# Shaping a minibinder against a PC4-domain protein

Our starting design is a 71-residue helical minibinder that lays its first and third helices against the target, a transcriptional coactivator p15 (PC4) C-terminal domain-containing protein from Leptospirillum sp. Group III.

Target sequence: MNDLQQKASELRSTLPKTGGGTAPVDQGIRLATFQRPEGELRLTWNTYEGRPYIRFQLWSKGEDGSFWPVKGQGFTIKIKELPDLAEGVSRALDMALKETASNPPTPRSSFEGTDLF

Starting binder: DDDDDDDDEEIKRQIRSNKAKLQKVIKERGMREKMEEVEEVMKAGGDDIEALIRLLIINIEVLDEILDERD

Structure prediction before any mutation:
Amino acid sequence: MNDLQQKASELRSTLPKTGGGTAPVDQGIRLATFQRPEGELRLTWNTYEGRPYIRFQLWSKGEDGSFWPVKGQGFTIKIKELPDLAEGVSRALDMALKETASNPPTPRSSFEGTDLF
Amino acid sequence: DDDDDDDDEEIKRQIRSNKAKLQKVIKERGMREKMEEVEEVMKAGGDDIEALIRLLIINIEVLDEILDERD
């Protein structure tokens, strides 16, 4: 009785948690990894029919520490699109800096210019 | 596609533009390690596509740090 439960537990523990597959191997060459709360966003170099492209794909971390791609949470960028992507990210940097540098007139300036004192 | 030559020039333009802006921001923010990374990209001698991708990655990391400081 206990031996059968032990063997069942051992068999169950050797099965993949996600229902029958081994953890997938990321086929692309890793260029960068960005941390996310539930996993990581990977930027990879890939090839399809001799044509290179890069891919952003979210991967979630399983309980056993393995990573699994999150379906529908990835996209590809053709190499010819890289200049446009780079410009877009550069503009995002401008936007972030603008938000920190954008100040209304300081209260001190208004105070000195309009204060009844 | 028919525009491969135009793509090469656009890549080089973005390398120059992104490098210049990134170095300015990094210097203003005192991100010494990121400055070393930008210079390493330029010295590594990889092709232009690889250089642009590496600059893109650095830009995203710098952007992430700036946004973290705001929060």

The binder's third helix supplies most of the interface. Its I49, I53, I57 and I60 reach the target's strands at L31, A32, F34, L43 and W45, while its L52, L56, N59, L63, I66 and L67 follow the target helix from L82 to L97. At the end, binder R70 forms a salt bridge with target E99. The binder's first helix runs alongside, with K21 hydrogen-bonding to target S90 and pairing with target D94.

All structures here are modelled, and every effect comes from a computed assessment of the interface rather than a measurement. Each candidate is made from the running best and compared with it.

## 1. Candidate R70H

What happens with R70H, at the end of the binder's third helix?

Prediction: Computed binding is essentially unchanged. Arginine's salt bridge to target E99 disappears, while histidine rests against target E99, T100 and N103. Either the new packing compensates or the bridge contributes little. The starting design remains the running best.

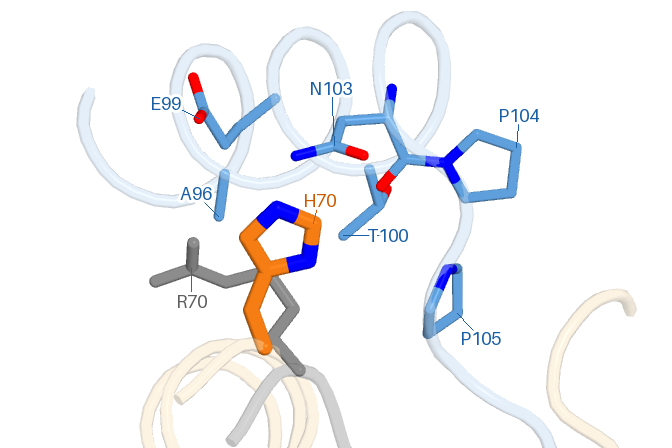
R70H near target E99, T100 and N103, with the old side chain gray, the new one orange and target residues blue. Dashes in these pictures mark polar contacts in a single prediction; the discussion ignores those that don't recur across predictions.

## 2. Candidate E10M, L52N

How does the binder fare with E10M in its first helix and L52N in its third?

Prediction: It is predicted to bind more weakly, and has no reliable pose. In the running best, E10 lies against target P83, and L52 against target L82 and A86. Polar asparagine may suit that hydrophobic patch poorly, although the two mutations cannot be separated. Neither is kept.

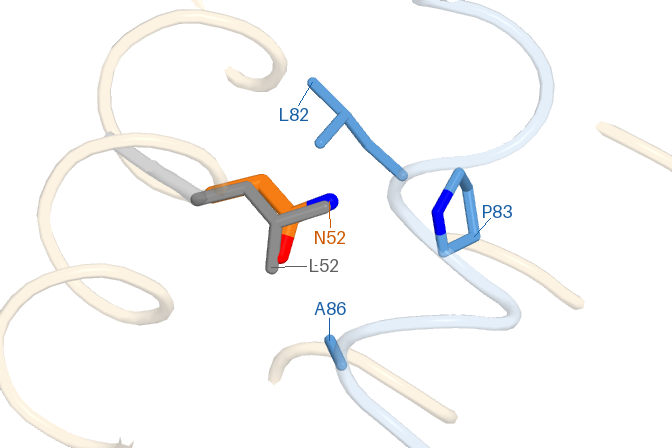
L52N beside target L82, P83 and A86.

## 3. Candidate R29P, L52A, L63Y

What follows from R29P in the first helix, with L52A and L63Y in the third?

Prediction: Computed binding goes down, and the placement becomes uncertain. Binder R29 only grazes target L97 and T100, but proline can disrupt a helix. Alanine removes most of the side chain that covers target L82 and A86, and tyrosine may crowd target A92 and L93, where leucine fits. Any of these could be responsible, and all are dropped.

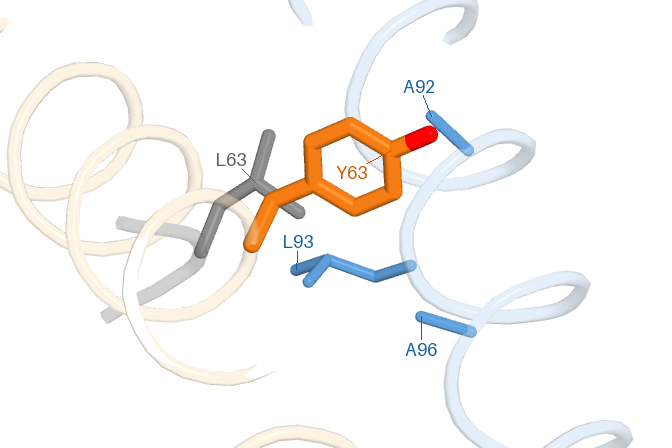
L63Y beside target A92, L93 and A96.

## 4. Candidate I49Q, L56M, I60V

What do I49Q, L56M and I60V do together along the third helix?

Prediction: Predicted binding stays about level. Glutamine keeps isoleucine's contacts with target W45 and I79. Methionine holds target L85 and trades V89 for A86, while the shorter valine only just reaches target F34 and V89. These positions seem to allow some variation, but the running best stands.

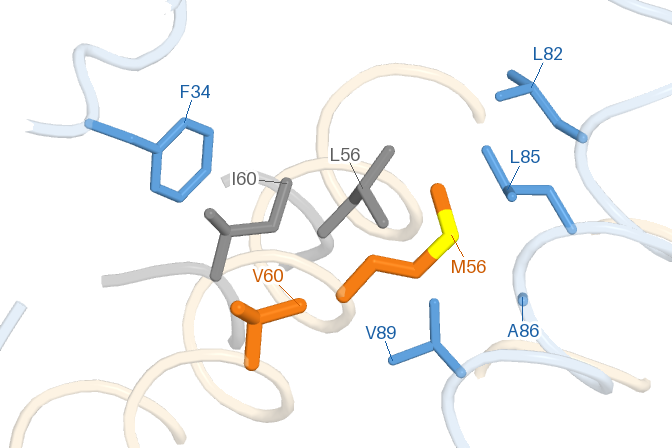
L56M and I60V among target F34, L85, A86 and V89.

## 5. Candidate E10D, N59R, I60N

Where do E10D, N59R and I60N take the design?

Prediction: The calculation disfavors this candidate and finds no dependable pose. Aspartate shortens the side chain lying on target P83. Arginine brings bulk and charge to where N59 meets target V89 and L93, and asparagine replaces an isoleucine between target F34 and V89. Polarity in this hydrophobic region is a plausible cause, though no mutation is isolated. None is carried forward.

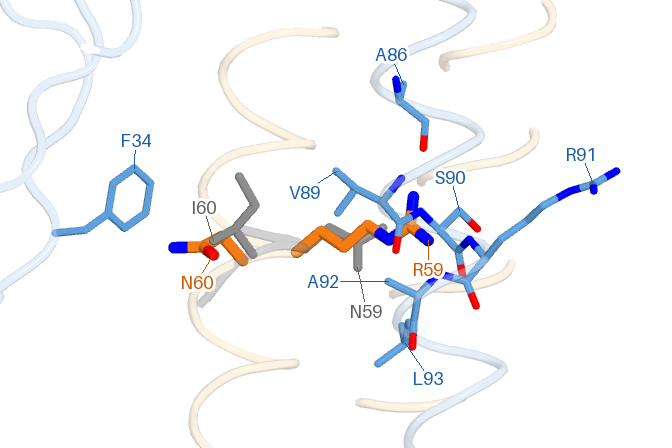
N59R and I60N, overlaid on the earlier design's pose, near target F34, V89 and L93.

## 6. Candidate D7L, Q14V, E50M

What about D7L and Q14V in the first helix, with E50M in the third?

Prediction: Predicted binding is stronger. Aspartate scarcely reaches target K80, whereas leucine settles against both K80 and P83. Valine retains glutamine's contacts with target P83 and E87. Methionine reaches target W45, where glutamate has no stable partner.

Elsewhere, binder R13 gains a salt bridge to target E87, and binder N18 and K21 hydrogen-bond to the backbone of target A86 and S90, respectively. A broader hydrophobic footprint probably helps, but the credit belongs to the set. All three mutations enter the running best.

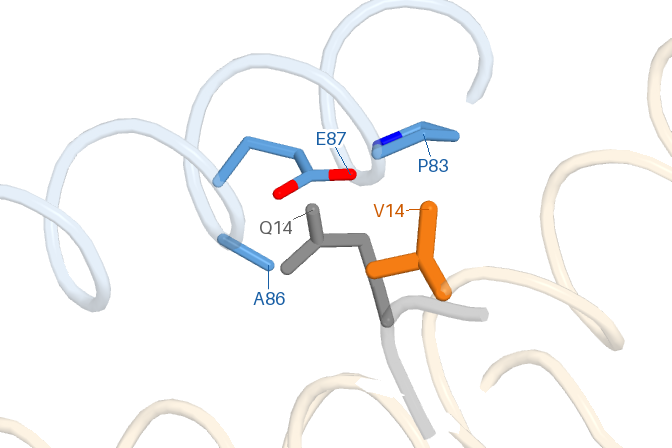
Q14V beside target P83, A86 and E87.

## 7. Candidate L63I

Does it matter if leucine becomes its isomer, in L63I?

Prediction: Computed binding goes up. Both side chains touch target A92 and L93. Nearby, binder K21 gains target L93; farther off, binder I53 gains target L31 and binder L52 loses target P83. Isoleucine branches closer to the backbone and may seat the helix slightly differently, though the contacts at this position do not explain the gain. L63I is kept.

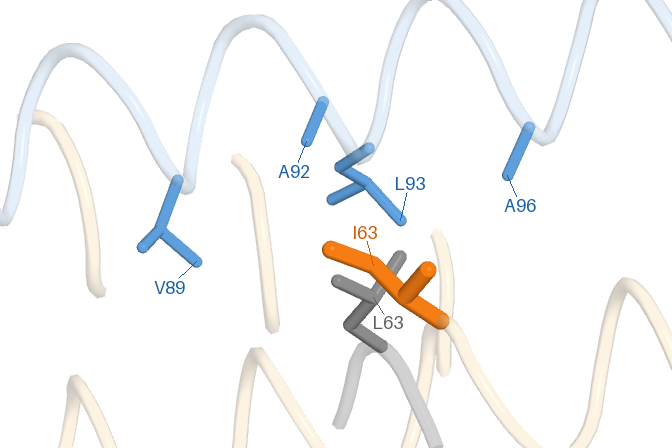
L63I among target V89, A92, L93 and A96.

## 8. Candidate R13K, L56W, L67Y

How do R13K, L56W and L67Y perform as a group?

Prediction: Predicted binding is reduced. Lysine loses arginine's salt bridge to target E87. Tryptophan keeps target L85 and V89, gives up A86 and reaches toward target L43 and F56. Tyrosine adds target T100 and a hydrogen bond to target E99, while binder R70 loses its bridge to E99.

New contacts do not guarantee a better fit. The large tryptophan may strain the packing, or the lost bridges may matter. The running best is retained.

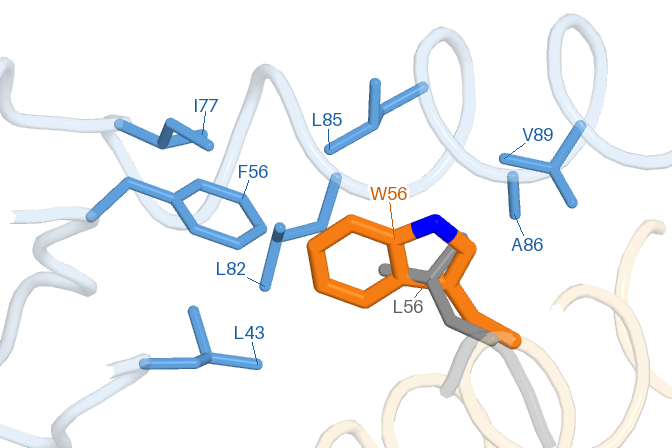
L56W among target L43, F56, L85 and V89.

## 9. Candidate I53M

What is the effect of I53M, on the third helix?

Prediction: The binder is predicted to bind more weakly. Isoleucine touches target L31, W45, I54 and L82; methionine swaps W45 for L43. Binder N18 also loses its hydrogen bond to the backbone of target A86. Since both side chains are hydrophobic, the pocket appears to care about shape, preferring the compact, branched one. Isoleucine stays.

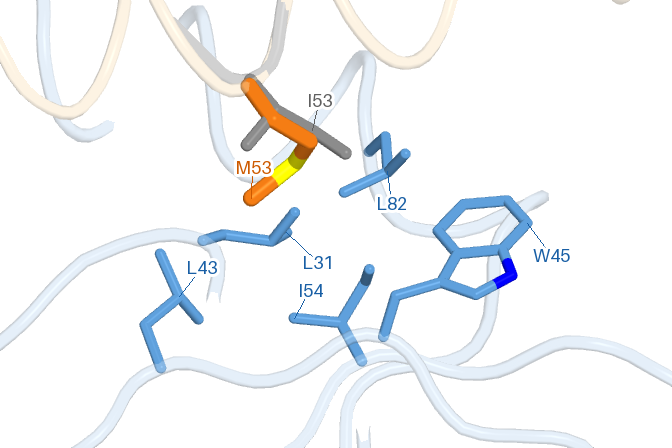
I53M among target L31, L43, W45, I54 and L82.

## 10. Candidate I53Q, I60E, I63L

What comes of combining I53Q, I60E and I63L?

Prediction: Predicted binding is far weaker, with no trustworthy pose. Glutamine brings an amide to the pocket around target W45 and L82, and glutamate puts a charge where isoleucine meets target V89. Burying such groups without partners is usually costly. I63L also reverses the earlier gain at target A92 and L93, so all three may contribute. They are discarded.

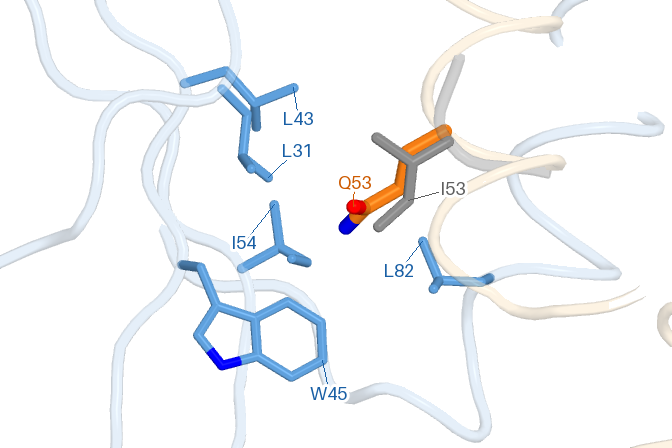
I53Q, superimposed on the earlier design's pose, among target L31, W45, I54 and L82.

## 11. Candidate I57V, N59Q

How does the design respond to I57V and N59Q?

Prediction: Computed binding hardly moves. Valine keeps target A32 and exchanges L43 for F34. Glutamine touches target V89 as asparagine does, although binder I60 loses that contact. These conservative mutations seem to rearrange the packing without adding to it, and are not adopted.

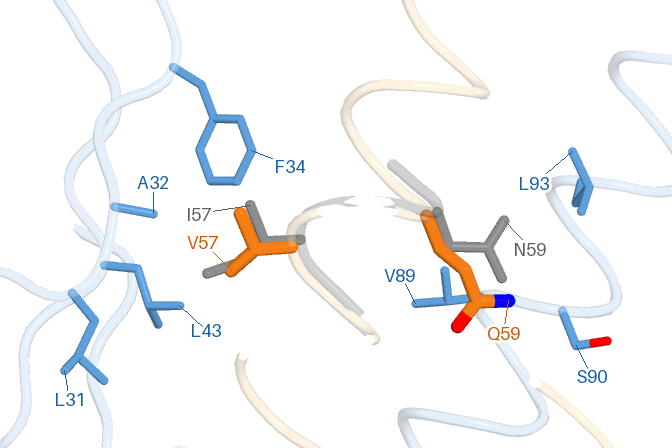
I57V and N59Q near target A32, F34, L43 and V89.

## 12. Candidate L56I

What does L56I do, midway along the third helix?

Prediction: The calculation favors it. Isoleucine keeps target L85 and A86 but releases V89. Binder L52 regains target P83, and binder R13 loses its bridge to target E87, which is evidently dispensable here. The contacts offer no clear explanation; the branched shape may simply fit the target helix better. L56I joins the running best.

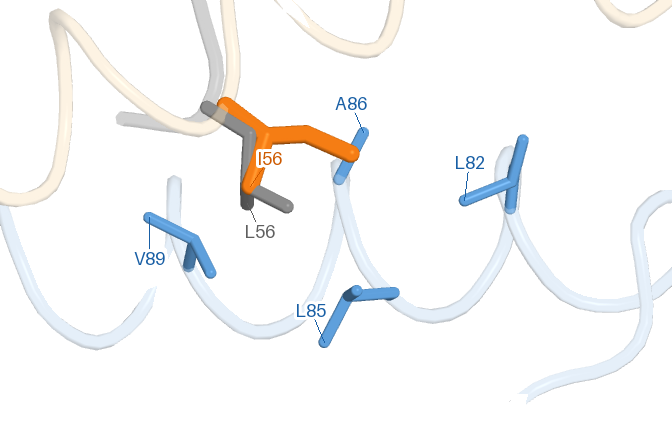
L56I beside target L82, L85, A86 and V89.

## 13. Candidate D64Q, L67Y

What happens with D64Q and L67Y, late in the third helix?

Prediction: Predicted binding is improved. Aspartate has no lasting contact, and glutamine merely brushes target F34. Tyrosine keeps leucine's contact with target A96 and both touches and hydrogen-bonds to target E99.

Tyrosine's ring and hydroxyl plausibly suit this partly polar end of the site, but removing aspartate's charge could also help. L67Y appeared in the disfavored candidate 8 too, so its companions matter. Both mutations are carried forward.

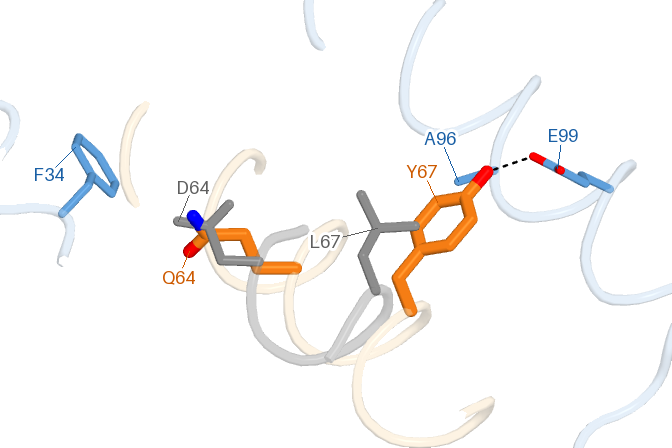
L67Y and D64Q near target F34, A96 and E99.

## 14. Candidate I66L

How does I66L compare with the running best?

Prediction: Predicted binding is about the same. Isoleucine lies on target L97 and T100, and leucine shifts to A96 and L97. Binder I63 also picks up target A96. Either isomer appears to cover this patch adequately, and isoleucine stays.

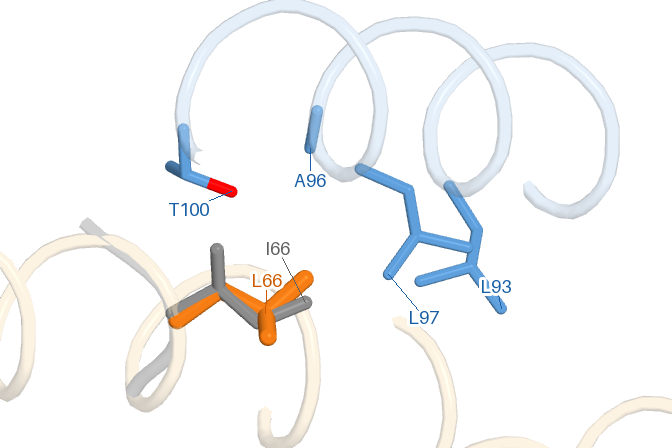
I66L beside target A96, L97 and T100.

## 15. Candidate E37K, I49P

What results from E37K in the second helix and I49P early in the third?

Prediction: The calculation shows no real preference. Neither residue at binder position 37 makes a steady contact with the target. Proline keeps target I79 but loses isoleucine's contact with W45. It is probably tolerated because a helix's first turn accommodates proline more readily than its middle. Neither mutation is kept.

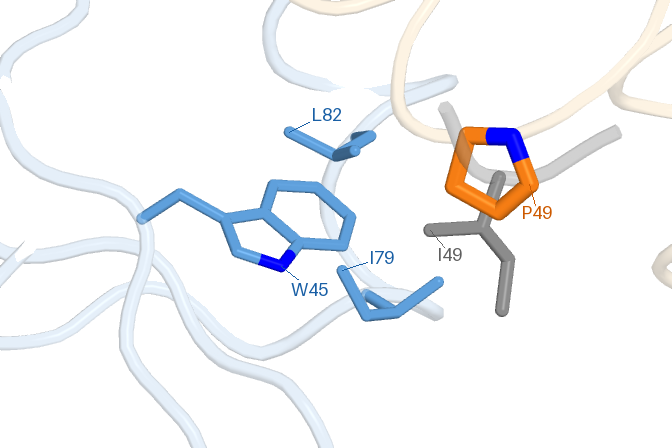
I49P near target W45, I79 and L82.

## 16. Candidate I49P, I66L

What if I49P is paired with I66L?

Prediction: Computed binding is again effectively unchanged. Proline now touches both target W45 and I79, as isoleucine does, and leucine again trades target T100 for A96. Binder M50, I53 and I56 gain contacts while binder L7 and L52 lose some, suggesting a redistribution with no net benefit. The running best is unaltered.

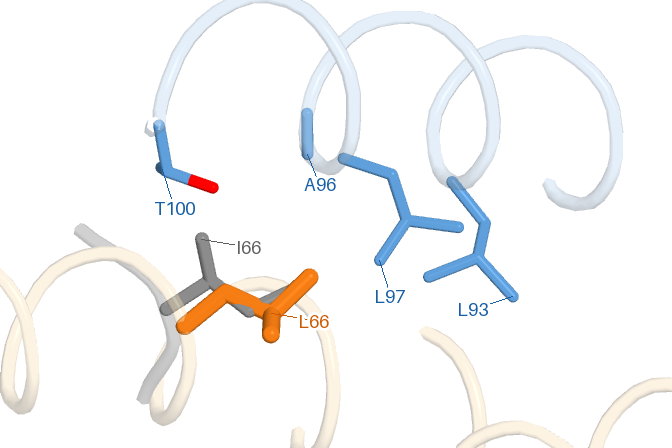
I66L among target L93, A96, L97 and T100.

## What this target wants from a binder

The best design overall is candidate 13, which carries D7L, Q14V, E50M, L56I, L63I, D64Q and L67Y. It has a confidently modelled interface and is predicted to bind far more tightly than the starting design.

Final binder: DDDDDDLDEEIKRVIRSNKAKLQKVIKERGMREKMEEVEEVMKAGGDDIMALIRLIIINIEVIQEIYDERD

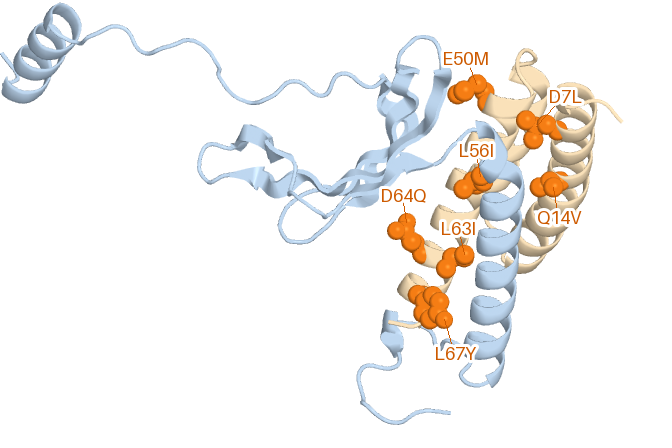
The final complex, with the target pale blue, the binder pale orange and side chains that differ from the start shown as orange spheres.

The predictions favor a hydrophobic stripe along the binder's third helix, formed by positions 52, 53, 56, 57, 60 and 63. Shape matters within it. The clearest evidence, from single mutations, favors isoleucine over methionine at 53, against target W45 and L82. Isoleucine is also preferred to leucine at 56, against target L85 and A86, and at 63, against target A92 and L93.

Around that core, the calculation favors hydrophobic L7, V14 and M50 as a set, covering target P83 and W45, and Q64 with Y67 as a pair, the tyrosine hydrogen-bonding to target E99. Binder K21 retains its polar contacts with target S90 and D94, though it is never varied. Binder positions 49, 66 and 70 accept the alternatives tried.

The predictions argue against polar or charged residues at binder positions 52, 53 and 60, alanine at 52, and large aromatics at 56 and 63. These warnings are less certain, because each comes from a candidate with several mutations.